# Binder variants against a Psychrobacter HTH iclR-type domain-containing protein

Target, an HTH iclR-type domain-containing protein from Psychrobacter: MMNGPIEKIFRIMRLINSSNQPLNPREIADKTDMNIRTVQRLALHLTEEGLIDFGNRSNGYEFMKKGLKV

Starting minibinder: SEEEEESEDDSEIARIALRTARRVIVQIAEEDKIDLSADEVMALFMEALRVMLESGNIDDEPLIKKELRKVLKKLQ

Modelled complex:
């Protein structure tokens, strides 16, 4: 219940973290065995938190290059 | 419509978990007066999610903070 969406987010992040290339939603869905609609929805949350970005004219998600400055 | 409602509930849980993780990470950075690289921020987010999964509690910020400080110490 509570762990389902957290596990899915974790799996998406782990996949993107291990990839040397941007991944599009279809690639993520295939590699995580998730519904593509779920991937798109959760990836938007990761984007909102500034962890990944769907780059300009890119067809894939990758880590943001910015850290946290205080 | 049930599928949409379940998806929205899952989306809300994911959003809360990510916001909680960010809040704890920011607290640590502010308390320690350090800048965190993109790689460090990502590692801390992943660790926060791992703690939530293992504990079964997305709201145990003291536990999350304790575990994140351990990871940060190793990264430095």
């Amino acid at each position: 219940m509570m762990n389902g969406p957290i596990e899915k987010i974790f799996r998406i992040m782990r996949l993107i973290n291990s990839s040397n290339q941007p991944l599009n939603p279809r690639e993520i869905a295939d590699k995580t065995d998730m519904n593509i609609r779920t991937v798109q929805r959760l990836a938007l949350h990761l984007t909102e938190e500034g962890l990944i970005d769907f780059g300009n004219r890119s067809n894939g998600y990758e880590f943001m290059k910015k850290g946290l400055k205080v | 419509s049930e599928e949409e409602e379940e998806s929205e509930d899952d989306s809300e849980i994911a959003r809360i978990a990510l916001r909680t993780a960010r809040r704890v990470i920011v607290q640590i950075a502010e308390e320690d007066k350090i800048d965190l690289s993109a790689d460090e921020v990502m590692a801390l987010f992943m660790e926060a999610l791992r703690v939530m999964l293992e504990s079964g509690n997305i709201d145990d910020e003291p536990l999350i903070k304790k575990e994140l400080r351990k990871v940060l110490k190793k990264l430095q």

All structures and binding effects described here are computed predictions, not laboratory measurements.

## 1. Binder positions 18, 22 and 36

Swapping L to F at position 18, R to Y at 22 and L to F at 36 amounts to a large predicted loss for binding. F18 and F36 keep the leucines' target partners, but Y22 gives up a salt bridge with target E49 to rest against target L51. The lost charge pair or the added bulk may be responsible. The starting design remains the incumbent.

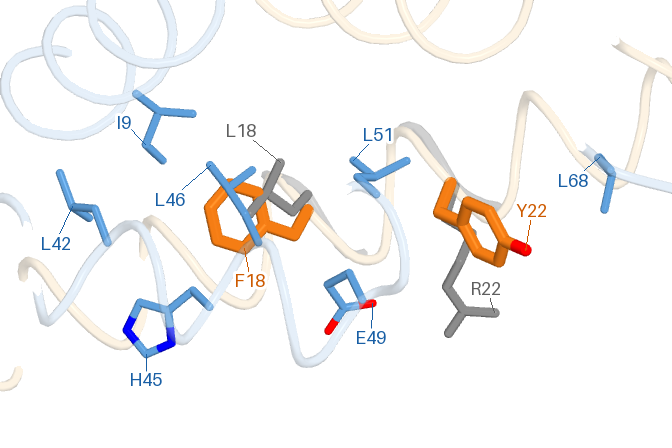
L to F at 18 and R to Y at 22 near target I9, H45, L46, E49 and L51, with old side chains gray, new ones orange and target residues blue. These views use one predicted model apiece and draw its polar contacts as dashes; only those that persist from model to model count as bonds in the text.

## 2. Binder positions 11, 30 and 53

The variant with S to D at position 11, E to L at 30 and L to I at 53 gives a predicted affinity gain. D11 keeps a hydrogen bond to target H45 and brings negative charge near target R41. L30 offers target V70 a nonpolar partner. I53 stays against target I6, E7 and F10 and adds a backbone hydrogen bond with target N3. Any of these could help, and all are carried forward.

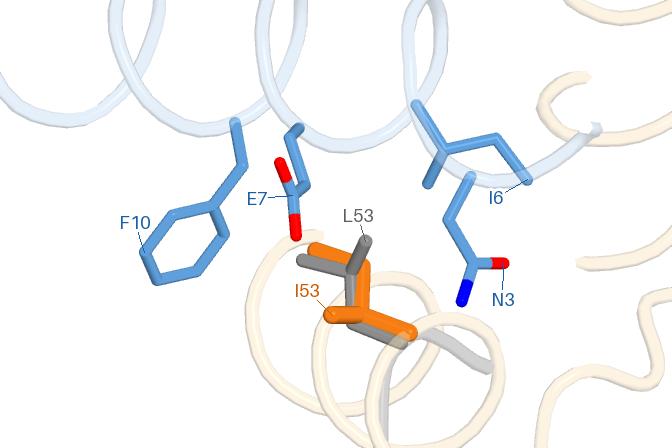
L to I at 53, with target N3, I6, E7 and F10.

## 3. Binder positions 29, 45 and 56

Following A to M at position 29, F to Y at 45 and G to N at 56, the binder is predicted to bind more strongly. The longer M29 extends its contact from target V70 to L68 and K69. Y45 gains a hydrogen bond to target E49, and N56 one to target N3. Their separate contributions are unresolved, and this variant becomes the incumbent.

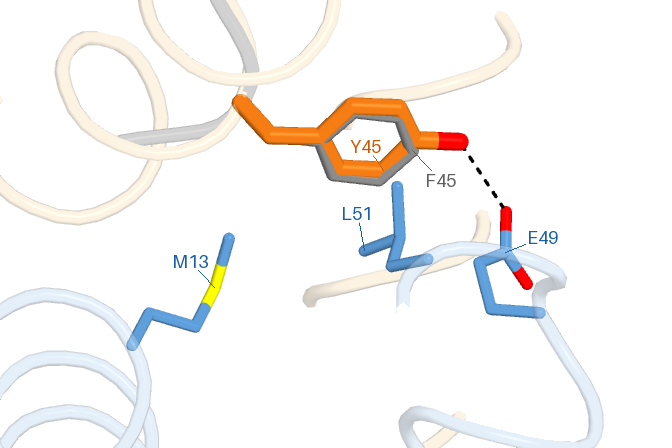
F to Y at 45, with target M13, E49 and L51.

## 4. Binder positions 2 and 26

Once E to N at position 2 and V to G at 26 are made, the modelled interaction is undermined. Neither original residue holds the target steadily, yet binder M29 loses target L68 and K69, and binder L30 loses target V70. Glycine may loosen the first helix, which carries both. The incumbent stays.

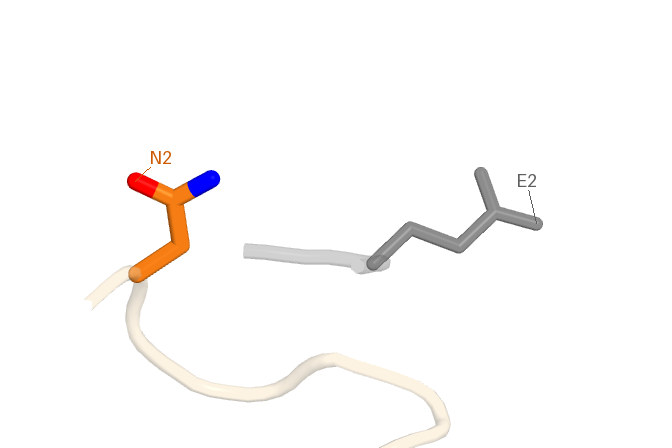
E to N at 2, with the old binder laid onto the new pose and no target residue near enough to draw.

## 5. Binder positions 30, 45 and 46

For L to Q at position 30, Y to F at 45 and M to W at 46, the computed result is weaker binding. Q30 only grazes target V70, and F45 loses its contact with target E49. W46 retains target F10, M13 and R14 but not N17, so a rigid ring may fit this helix face less well than flexible methionine. The swaps are dropped.

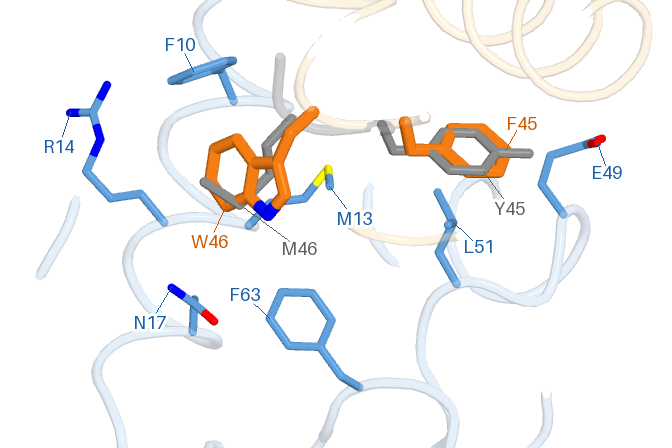
M to W at 46 and Y to F at 45, with target F10, M13, R14, N17, E49 and L51.

## 6. Binder positions 42 and 45

Swapping M to I at position 42 and Y to F at 45 is a predicted gain for binding. I42 keeps target F63 and releases L51, while F45 lies against target E49 and L51 without the hydroxyl's hydrogen bond. Binder A14 now meets target H45, and binder R22 bonds to the backbone of target E49, suggesting that the binder seats slightly differently. This is the new incumbent.

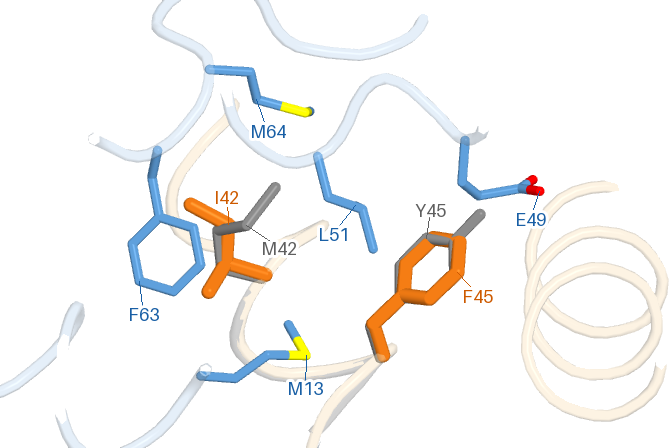
Y to F at 45 and M to I at 42, with target E49, L51 and F63.

## 7. Binder positions 11, 35 and 45

The variant with D to I at position 11, D to L at 35 and F to R at 45 shows a large predicted affinity loss. I11 cannot keep the salt bridge with target R41 or the hydrogen bond to target H45. L35 loses target K69 and the bond to the V70 backbone. R45 pairs with target E49 and bonds to that backbone, apparently without compensating. The incumbent is kept.

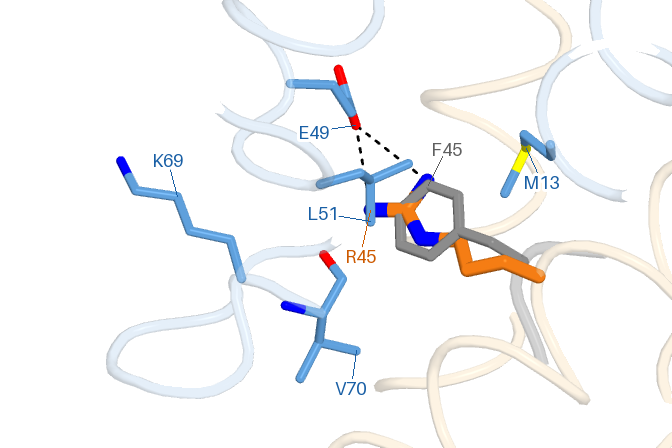
F to R at 45, with target E49, L51 and V70.

## 8. Binder positions 3 and 56

Following E to Y at position 3 and N to S at 56, the binder is expected to bind about as strongly as before. Position 3 makes no lasting target contact either way. The shorter S56 loses the hydrogen bond to target N3, which therefore seems dispensable. Neither swap is retained.

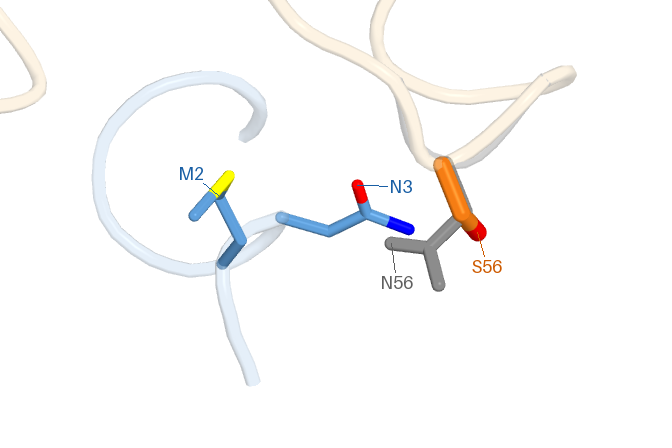
N to S at 56, with target M2 and N3.

## 9. Binder positions 22, 29 and 45

Once R to G at position 22, M to A at 29 and F to Y at 45 are made, the predicted interaction is roughly preserved. G22 forfeits the salt bridge and backbone bond with target E49, and A29 reaches only target V70. Y45 hydrogen-bonds to target E49 and may offset these losses, or the lost contacts may matter little. The incumbent stands.

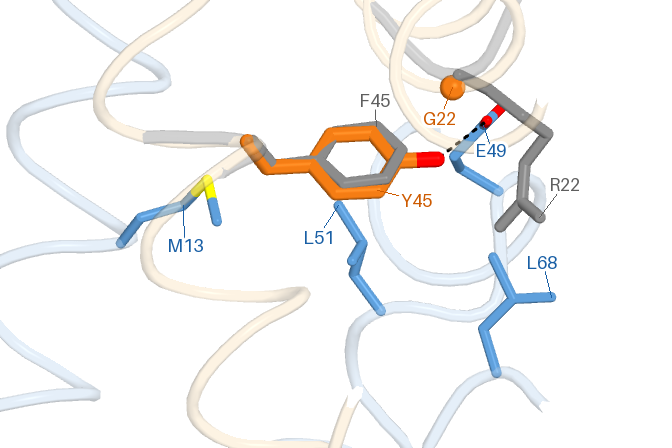
F to Y at 45 and R to G at 22, with target E49, L51 and L68.

## 10. Binder positions 7, 34 and 56

Binding is computed to be essentially unaltered by S to E at position 7, I to L at 34 and N to G at 56. E7 adds a salt bridge with target R37 and leans on target R41. L34, like the isoleucine, only brushes target V70, and G56 loses the bond to target N3. These peripheral contacts probably count for little, and the incumbent is unchanged.

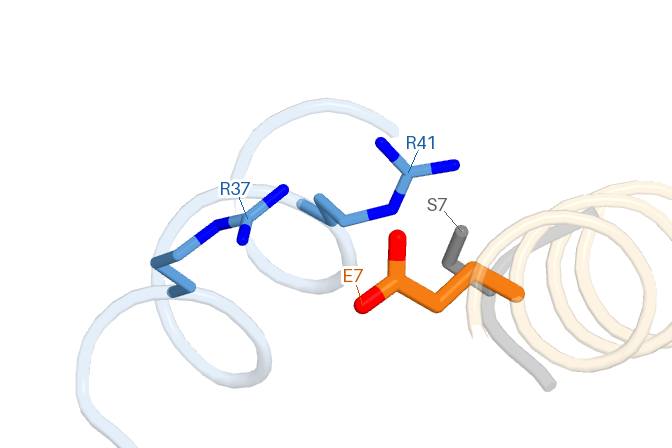
S to E at 7, with target R37 and R41.

## 11. Binder positions 15, 36 and 38

Swapping R to Y at position 15, L to N at 36 and A to V at 38 is a major predicted loss for binding. Y15 leaves target H45, and N36 loses the backbone pairing with target L68. V38 keeps only target K66, where alanine also fits against M64 and K65. Binder D35 detaches too, suggesting that the grip on the target's C-terminal tail is disturbed. The variant is set aside.

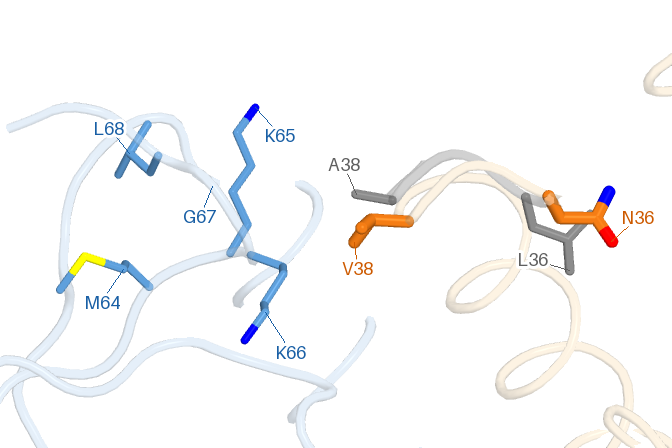
A to V at 38 and L to N at 36, with target M64, K65, K66, G67 and L68.

## 12. Binder positions 11, 38 and 42

The variant with D to S at position 11, A to T at 38 and I to M at 42 brings a steep predicted affinity loss. S11 still bonds to target H45 but lacks the salt bridge with R41, and M42 touches target M13 as well as F63. T38 hydrogen-bonds to the target backbone from M64 to G67, yet its branched side chain may crowd that stretch, as valine might. The two reversions could also contribute. The incumbent stays.

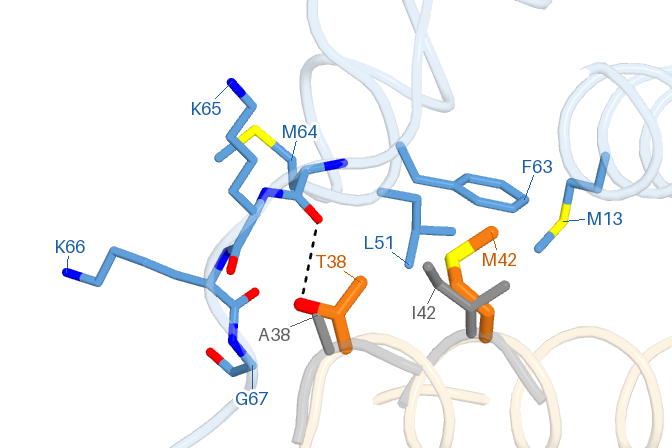
A to T at 38 and I to M at 42, with target M13, F63 and M64 through G67.

## 13. Binder positions 7, 42 and 45

Following S to G at position 7, I to V at 42 and F to Y at 45, predicted binding is about as strong as before. Position 7 remains marginal to target R41, V42 keeps target F63, and Y45 bonds to target E49. A smaller branched residue seems sufficient at 42, at least alongside tyrosine. Nothing is carried forward.

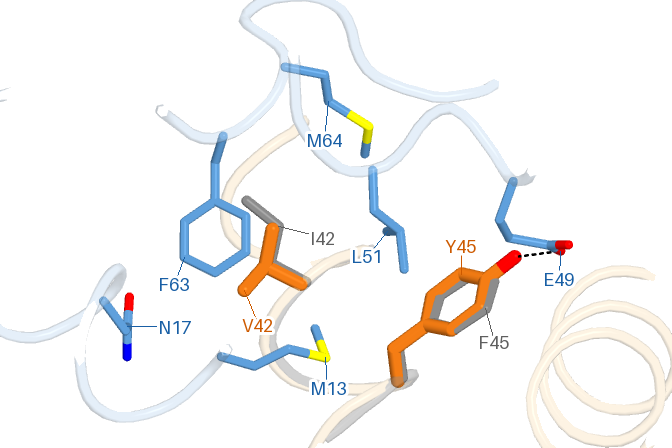
F to Y at 45 and I to V at 42, with target E49, L51 and F63.

## 14. Binder positions 35 and 45

Once D to Y at position 35 and F to A at 45 are made, the modelled interaction is severely undermined. Y35 loses target K69 and V70, as leucine does. A45 contacts target M13 and L51 but no longer E49, and binder R22 loses its salt bridge to that residue. Removing the ring plausibly leaves the interface underfilled. The incumbent is kept.

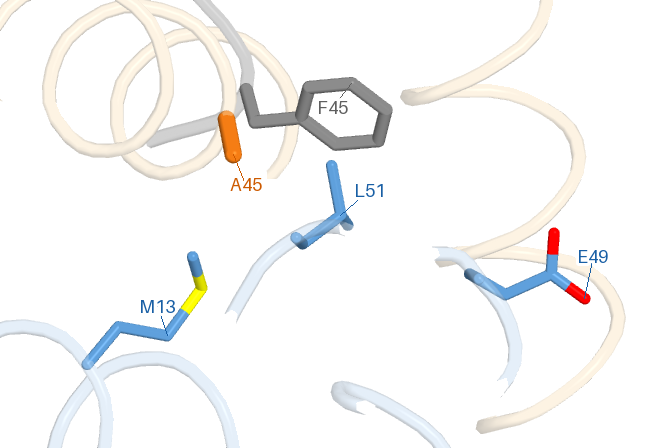
F to A at 45, with target M13, E49 and L51.

## 15. Binder positions 18, 37 and 53

For L to Y at position 18, S to T at 37 and I to T at 53, the computed result is much weaker binding. Y18 keeps target I9, H45, L46 and E49 and bonds to the L42 backbone, though its ring may be too large for the site. Position 37 still only skims target G67. The polar T53 loses target N3, I6 and F10, leaving E7, which probably costs hydrophobic burial. The swaps are dropped.

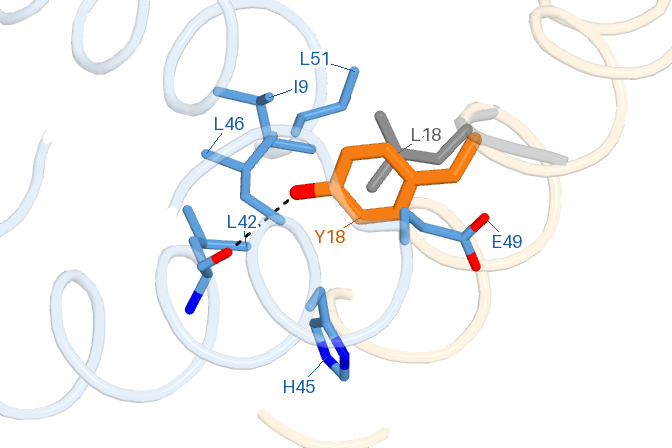
L to Y at 18, with target I9, L42, H45, L46 and E49.

## 16. Binder positions 30 and 45

Swapping L to G at position 30 and F to Y at 45 makes little predicted difference to binding. G30 all but releases target V70. Y45 bonds to target E49, while binder R22 loses its bond to that residue's backbone. Leucine at 30 thus appears optional in this combination. The incumbent stands.

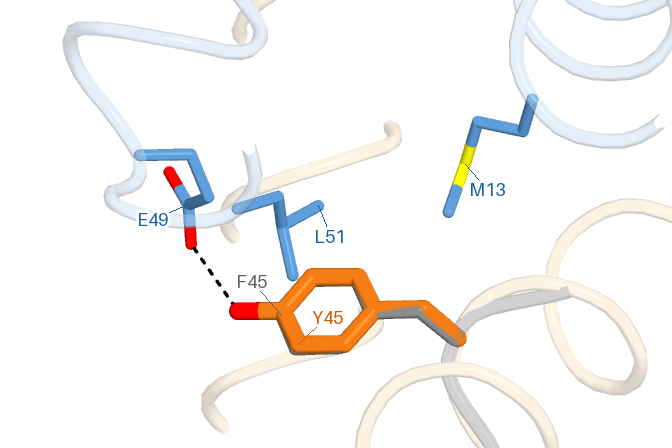
F to Y at 45, with target M13, E49 and L51.

## 17. Binder positions 22 and 36

The variant with R to W at position 22 and L to D at 36 gives a large predicted affinity loss. W22 keeps the backbone bond to target E49 but trades the salt bridge for contact with target L51. D36 loses the pairing with target L68, and binder M29 slips off target L68 and K69. Since glycine is tolerated at 22 alongside Y45, added bulk there or a disturbed loop at 36 seems a likelier cause than lost charge. The incumbent stays.

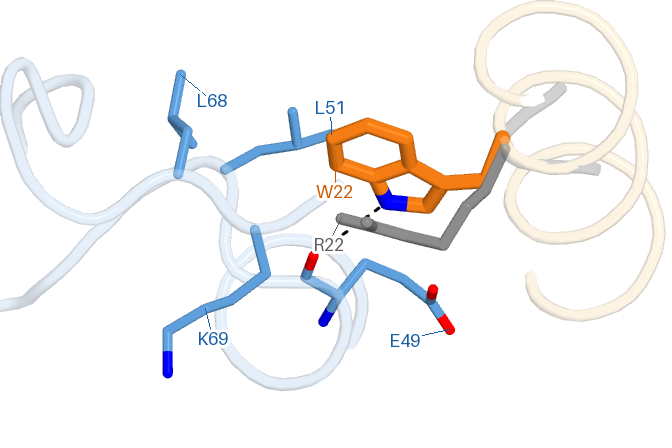
R to W at 22, with target E49, L51, L68 and K69.

## What the predictions favor

The best design is variant 6, predicted to bind far better than the start, with a confidently modelled interface. It carries S to D at position 11, A to M at 29, E to L at 30, M to I at 42, L to I at 53 and G to N at 56.

Final sequence: SEEEEESEDDDEIARIALRTARRVIVQIMLEDKIDLSADEVIALFMEALRVMIESNNIDDEPLIKKELRKVLKKLQ

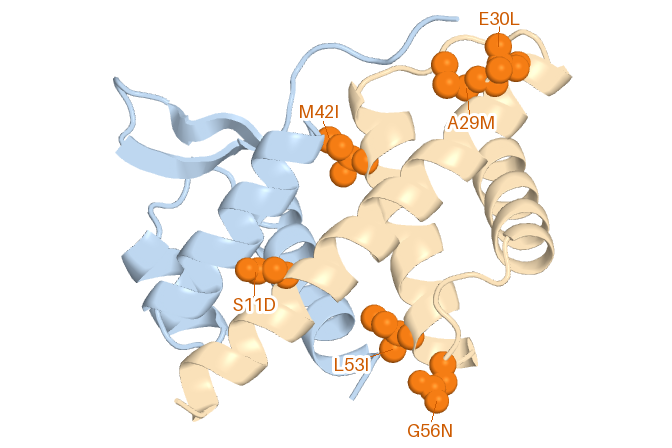
The final complex, with the target pale blue, the binder pale orange and side chains that differ from the start as orange spheres.

The predictions favor nonpolar side chains against the target's N-terminal helix: binder I13, A17, L49 and I53 around target I6, and binder M46, L49 and I53 around target F10. They also favor leucine at 18 between target I9 and L46, isoleucine or valine at 42 against target F63, and phenylalanine or tyrosine at 45 beside target E49 and L51. Aspartate at 11 complements target R41 and H45.

The target's tail appears to want binder D35 against K69 and the V70 backbone, binder L36 paired with the L68 backbone, and a small alanine at 38. Every variant altering one of these is predicted to be far worse. Binder positions 7, 29, 30 and 56 look more forgiving.

The predictions disfavor aromatic rings at 18, 22 and 36, polar residues at 36 and 53, branching at 38, arginine or alanine at 45 and, less strongly, glycine at 26 or tryptophan at 46. Because every variant combines swaps, these preferences are inferences and not isolated effects.